A binder for this putative hydrolase faces a chemical problem: the site mixes many charged side chains with hydrophobic ones. Charges give up water reluctantly, while hydrophobic groups gain from burial, so each binder side chain has to suit its own small neighbourhood.

Target sequence: MVAQMGLEEIIGTEDEQVEGELLFPVESHLRDFIAKNIDAITVNGHRLKLYVNEKGRDGVEYPTDVGPIDILAVDDKGNFVVFALKLSRGADKAMGQISRYMGWIKQNLAEDEGVKGVIVAKKVDEKLKYAASIIPDISLFEYELDFKIQGVSIGEVRVI

Starting nanobody (VHH): QVQLQESGGGLVQAGGSLRLSCAASGRTGGIRRIGWFRQAPGKEREFVAAVFVAIGWPYNADSVKGRFTISRDNAKNTVSLQMNSLKPEDTAVYYCAASSGRSDTFKVSRYWGQGTQVTVSS

All structures and binding effects here are model predictions, and experiments might show something different. Residues are numbered sequentially along each chain, without an antibody numbering scheme. Every substitution is made in the binder, on the running best, which at first is the starting design.

## Mutant 1: Arg110Pro

Problem: Arg110, in CDR3, lies against target Glu111 and forms salt bridges with it and Asp112. Relative to the running best, is Arg110Pro predicted to bind more tightly or more loosely?

Solution: Far more loosely, and the mutant cannot be placed reliably on the target. Proline removes the positive charge facing this acidic loop and may also distort the CDR3 backbone.

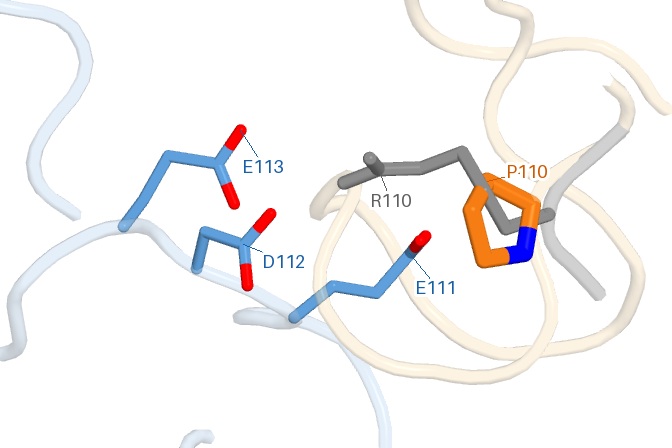
Arg110Pro laid onto the earlier design's pose near target Glu111, Asp112 and Glu113, with the old side chain gray, the new one orange and target residues blue. Only one of the repeated predictions is pictured each time, with dashes for its possible hydrogen bonds; the text counts only contacts that most of the models share.

## Mutant 2: Tyr59Asp

Problem: Tyr59, in CDR2, rests on target Lys77 and Gly78. Describe the change in predicted affinity resulting from Tyr59Asp.

Solution: Predicted affinity falls sharply, and no dependable binding geometry emerges. Aspartate might seem a good partner for lysine, but it probably cannot replace the ring's broad surface, and the target's Asp76 and Glu113 are nearby.

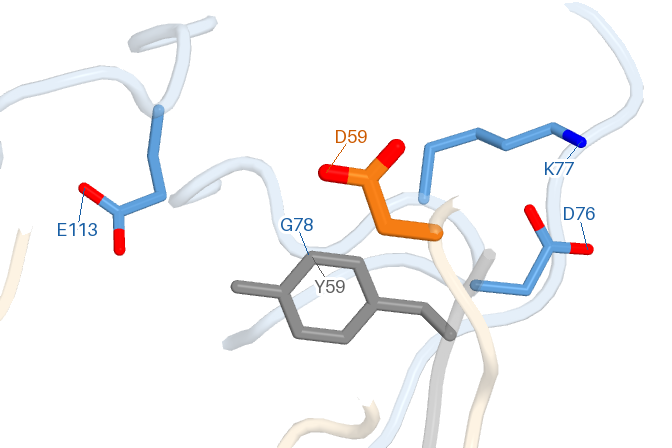
Tyr59Asp beside target Asp76, Lys77, Gly78 and Glu113.

## Mutant 3: Phe106Ser

Problem: Phe106, in CDR3, contacts target Thr64, Asp65 and Trp104. Would you keep Phe106Ser or drop it?

Solution: Either way, predicted binding hardly shifts, so Phe106 stays. Serine only grazes target Trp104 and Asn108. The ring apparently contributes less than its contacts suggest.

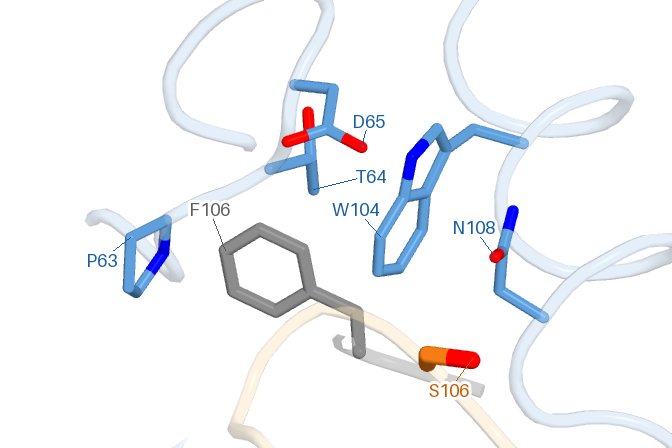
Phe106Ser with target Thr64, Asp65, Trp104 and Asn108.

## Mutant 4: Arg32Lys

Problem: Arg32, in CDR1, leans on target Glu54 and forms a salt bridge with it. Is Arg32Lys expected to be a tighter or a looser binder?

Solution: Much looser in the model. Lysine still touches Glu54 but loses the salt bridge. Elsewhere some contacts form and others break, including that of binder Trp57 with target Val74. These shifts do not clearly explain so large a loss, but preserving charge is evidently not enough.

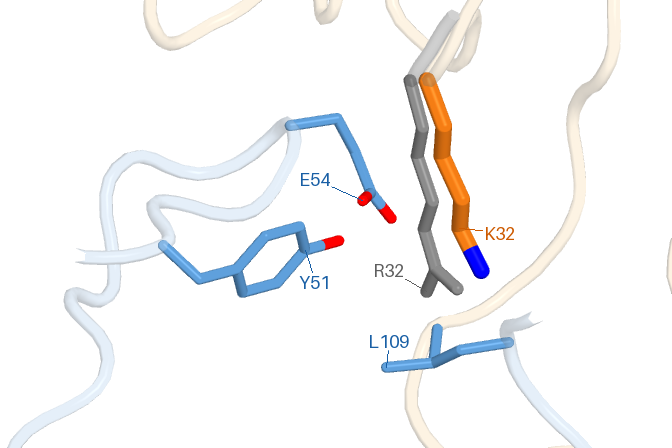
Arg32Lys near target Tyr51, Glu54 and Leu109.

## Mutant 5: Ile55Glu

Problem: Ile55, in CDR2, sits against target Lys49, Tyr51 and Val52. How does predicted affinity respond to Ile55Glu?

Solution: It falls. Glutamate touches target Lys49 and Val74 and hydrogen-bonds to the Val52 backbone, while its own backbone bonds to Lys49. However, the Tyr51 contact goes, as do the salt bridges from binder Arg32 and Asp62. The new hydrogen bonds probably fail to repay the cost of putting a charge on a largely hydrophobic patch.

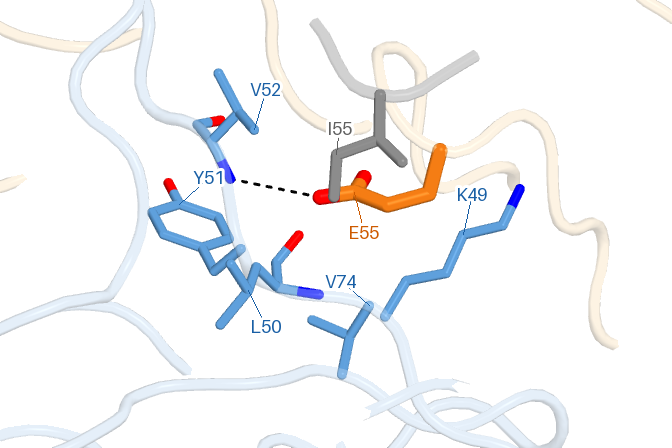
Ile55Glu among target Lys49, Leu50, Tyr51, Val52 and Val74.

## Mutant 6: Gly29Thr

Problem: Gly29, in CDR1, only brushes target Glu54. Is Gly29Thr one to keep or to drop?

Solution: Either way; computed binding is about the same, and Gly29 stays. Threonine is just as marginal a neighbour of Glu54, which suggests that this position lies at the fringe of the interface.

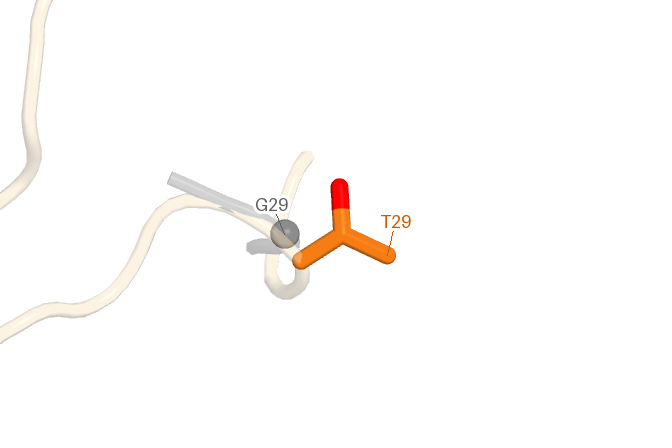
Gly29Thr, with no target residue close enough to be drawn.

## Mutant 7: Gly30Tyr

Problem: Gly30, next along CDR1, also has only glancing contact with target Glu54. Is Gly30Tyr predicted to be tighter or looser than the running best?

Solution: Tighter, and it becomes the running best. Tyrosine lies against target Glu54 and Lys55, and binder Phe52 gains contact with target Phe80. The ring probably covers the hydrocarbon portions of the two charged side chains, a surface that glycine cannot reach.

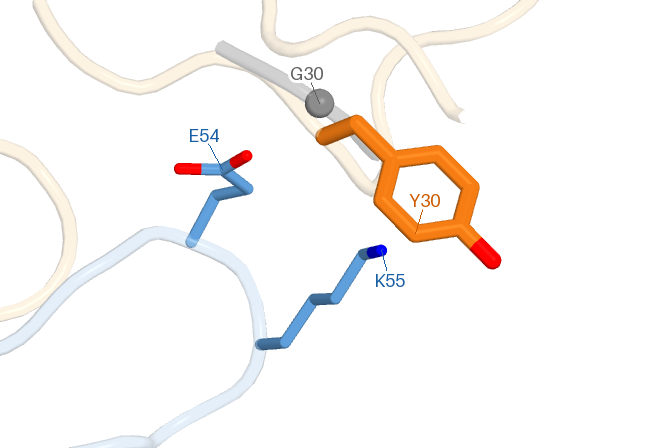
Gly30Tyr beside target Glu54 and Lys55.

## Mutant 8: Ile55Ala

Problem: Ile55 covers the target patch around Lys49, Tyr51 and Val52. Describe the change in predicted affinity resulting from Ile55Ala.

Solution: Predicted affinity drops steeply, leaving the mutant's placement uncertain. A methyl group is probably too small to cover the patch. Since the larger but charged glutamate also loses ground, the position seems to need both bulk and hydrophobic character.

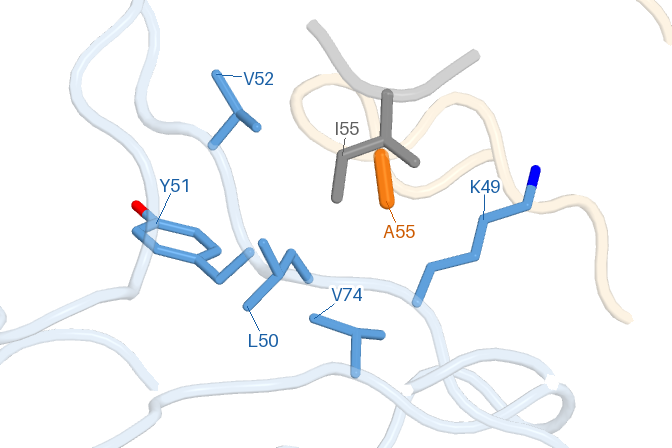
Ile55Ala with target Lys49, Leu50, Tyr51, Val52 and Val74.

## Mutant 9: Trp57Glu

Problem: Trp57, in CDR2, spans target Arg47, Leu48, Lys49, Val74, Asp75 and Asp76. Would you keep Trp57Glu or drop it?

Solution: Drop it; predicted binding suffers badly, and the model finds no convincing complex. The flat indole likely anchors the binder across these two stretches of chain. Glutamate offers much less surface, and any attraction to Arg47 or Lys49 may be offset by the aspartates.

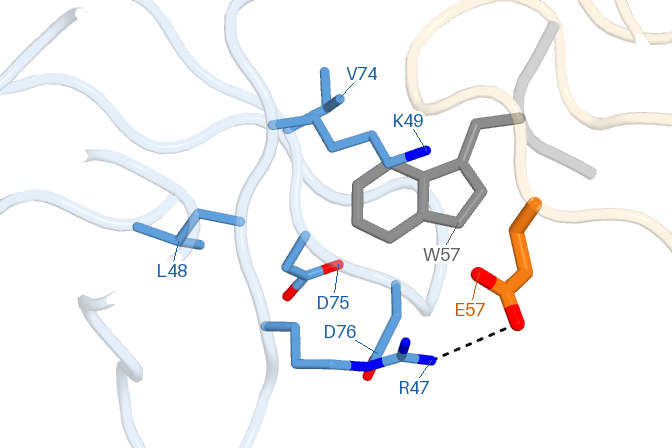
Trp57Glu near target Arg47, Leu48, Lys49, Val74, Asp75 and Asp76.

## Mutant 10: Ala54Ile

Problem: Binder Ala54, in CDR2, touches target Val52. Does the model make Ala54Ile a tighter or a looser binder?

Solution: Looser. Isoleucine keeps Val52 and reaches target Glu54, and the binder's Ile55 gains a backbone hydrogen bond to target Lys49. But Ile55 loses target Tyr51, and binder Phe52 loses target Phe80. The added bulk may push its CDR2 neighbours out of their best positions.

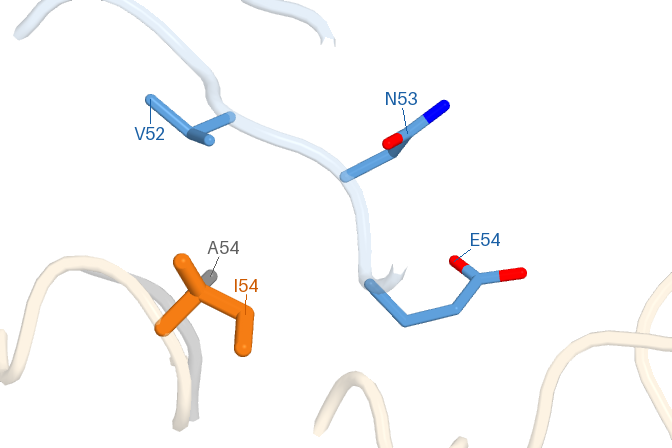
Ala54Ile beside target Val52, Asn53 and Glu54.

## Mutant 11: Phe52Leu

Problem: Phe52, in CDR2, nestles among target Tyr51, Val74, Gly78 and Phe80. What happens to predicted affinity with Phe52Leu?

Solution: It falls a long way, and the model cannot settle on a trustworthy arrangement. Leucine is hydrophobic too, so the likely deficit is the reach and flat shape of a ring set among the target's own aromatics.

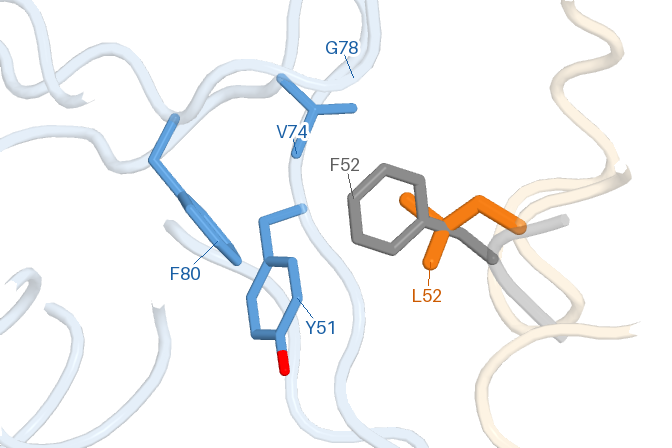
Phe52Leu among target Tyr51, Val74, Gly78 and Phe80.

## Mutant 12: Arg32Ile

Problem: In the running best, which carries Tyr30, Arg32 still forms its salt bridge with target Glu54. Would you keep Arg32Ile or drop it?

Solution: Keep it; predicted binding improves, making this the running best. Isoleucine settles against target Tyr51 and Glu54. In CDR3, Lys107 gains a hydrogen bond to the target's Gln107 backbone, and Val108 pairs backbone to backbone with target Asn108.

Hydrophobic contact with Tyr51 may be worth more than an exposed salt bridge. Lysine provides neither, which fits its poor showing, although that mutant lacks Tyr30.

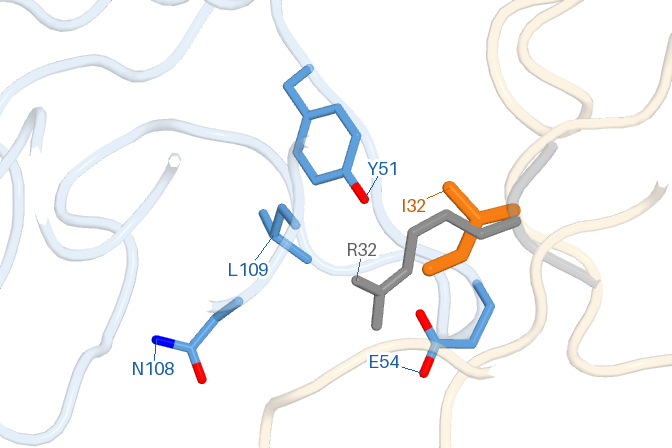
Arg32Ile with target Tyr51, Glu54, Asn108 and Leu109.

## Mutant 13: Arg110Asn

Problem: Arg110 continues to pair with target Glu111 and Asp112. Relative to the running best, is Arg110Asn predicted to be tighter or looser?

Solution: Far looser. Asparagine touches and hydrogen-bonds to Glu111, but both salt bridges vanish. Binder Phe106 and Lys107 lose contacts too, and binder Lys65 comes near the like-charged target Lys77. Asparagine lacks proline's backbone restrictions, so the missing long, positive side chain is the likeliest cause common to both mutants.

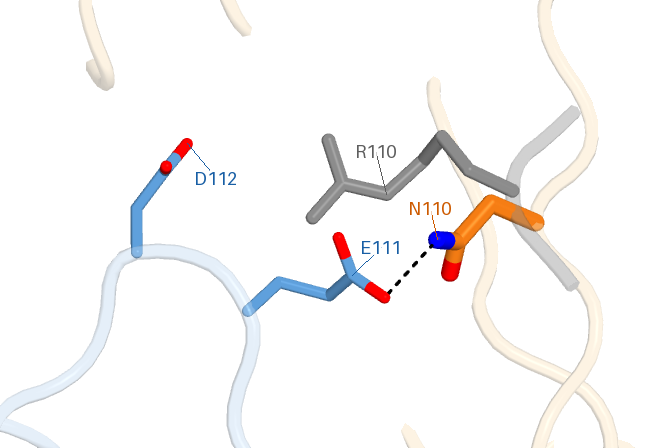
Arg110Asn beside target Glu111 and Asp112.

## Mutant 14: Tyr30Gly

Problem: Tyr30 now rests on target Glu54, with Ile32 in place nearby. Describe the change in predicted affinity resulting from Tyr30Gly.

Solution: Predicted affinity falls. Glycine scarcely reaches Glu54, binder Ile32 loses target Tyr51, and binder Lys107 loses its hydrogen bond to target Gln107. This reversal indicates that tyrosine still helps alongside Ile32, perhaps partly by steadying CDR1.

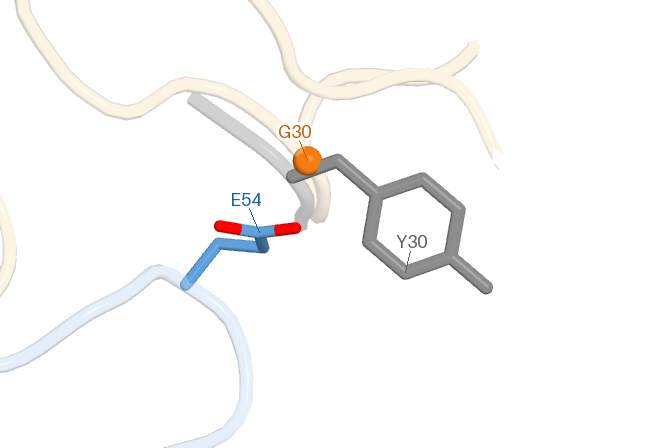
Tyr30Gly next to target Glu54.

## Mutant 15: Tyr59Asp

Problem: In the present running best, Tyr59 hydrogen-bonds to target Glu113 as well as lying on Lys77 and Gly78. On this background, would you keep Tyr59Asp or drop it?

Solution: Drop it; predicted binding again suffers heavily, with no credible placement. Aspartate gives up the ring and replaces a hydrogen-bond donor with a charge likely to repel Glu113. The CDR1 gains do not compensate.

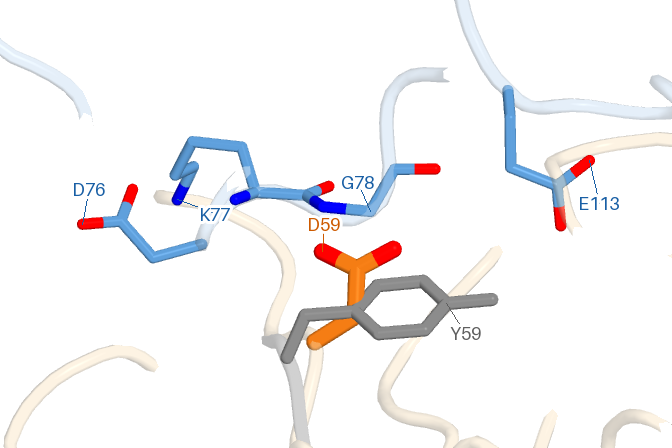
Tyr59Asp laid onto the earlier design's pose near target Asp76, Lys77, Gly78 and Glu113.

## Mutant 16: Gly101Arg

Problem: Gly101, in CDR3, just skims target Glu54. Is Gly101Arg expected to bind more tightly or more loosely?

Solution: Neither; predicted affinity roughly matches the running best, and Gly101 stays. Arginine forms a salt bridge with Glu54, and binder Arg110 adds one with target Glu113. Meanwhile binder Ile32 and Phe52 both lose target Tyr51. The new charge pairs and the lost packing may cancel.

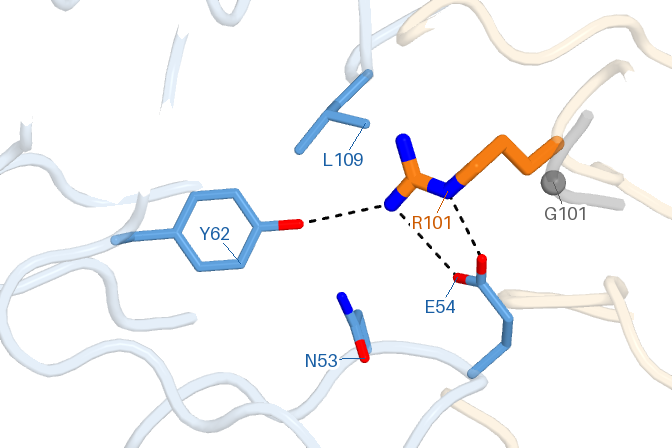
Gly101Arg near target Asn53, Glu54, Tyr62 and Leu109.

## Mutant 17: Val108Thr

Problem: Val108, in CDR3, contacts target Leu109 and Glu111, and its backbone hydrogen-bonds to that of target Asn108. How does predicted affinity change with Val108Thr?

Solution: It holds about steady, so Val108 stays. Threonine gives up those contacts but hydrogen-bonds to Glu111, with some reshuffling elsewhere. It has nearly the shape of valine, and its hydroxyl plausibly makes up for the lost interactions.

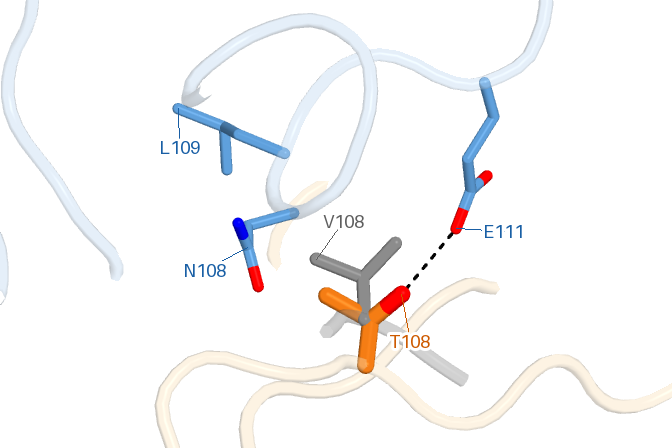
Val108Thr with target Asn108, Leu109 and Glu111.

## Mutant 18: Val108Ala

Problem: Val108 still sits against target Leu109 and Glu111 and bonds to the Asn108 backbone. Would you keep Val108Ala or drop it?

Solution: Drop it; predicted binding weakens. Alanine makes only faint contact with Asn108 and Glu111, while binder Arg33 loses its salt bridge to target Glu111 and binder Ser99 its hydrogen bond. With neither valine's bulk nor threonine's hydroxyl, alanine probably leaves this loop poorly held.

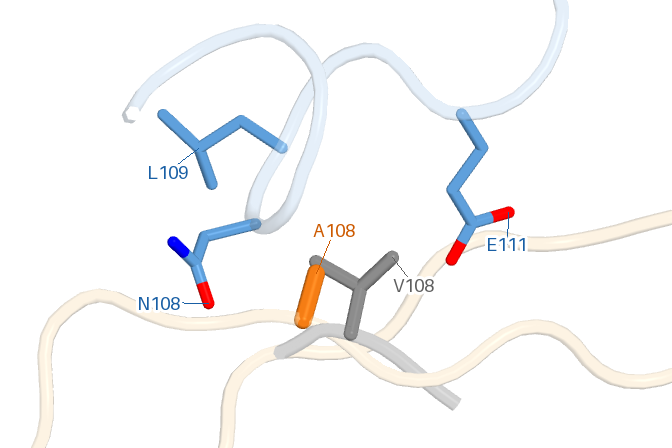
Val108Ala with target Asn108, Leu109 and Glu111.

## What the target wants

The best design overall carries Gly30Tyr and Arg32Ile. It is predicted to bind better than the starting nanobody, and its interface is modelled with confidence.

Final sequence: QVQLQESGGGLVQAGGSLRLSCAASGRTGYIIRIGWFRQAPGKEREFVAAVFVAIGWPYNADSVKGRFTISRDNAKNTVSLQMNSLKPEDTAVYYCAASSGRSDTFKVSRYWGQGTQVTVSS

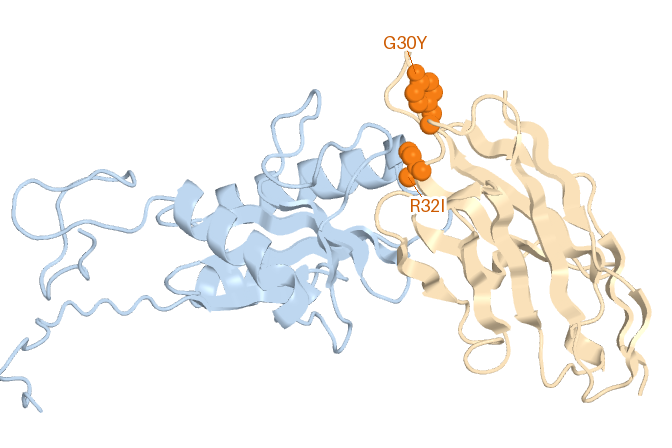
The whole final complex, with the target pale blue, the binder pale orange and the side chains that differ from the start as orange spheres.

The predictions favor a hydrophobic, largely aromatic CDR2. Binder Phe52 fits among target Tyr51, Val74, Gly78 and Phe80, while Ile55 covers target Lys49 and Val52. Trp57 spans the target segments Arg47 to Lys49 and Val74 to Asp76, and Tyr59 lies on target Lys77 and Gly78. Binder position 54 does better small.

At the target's acidic loop, Glu111 to Glu113, the predictions favor keeping Arg110, with valine or threonine at binder position 108. Binder Arg33 also forms salt bridges there, though no mutant tests it. Around target Tyr51 and Glu54, they favor packing from Tyr30 and Ile32 over charge pairing. Binder positions 29, 101 and 106 each tolerate the substitution tried, without gain.

The changes to avoid, by these predictions, are shrinking the large CDR2 side chains or making them acidic, crowding position 54, removing the charge at 110, and placing lysine at 32 or alanine at 108.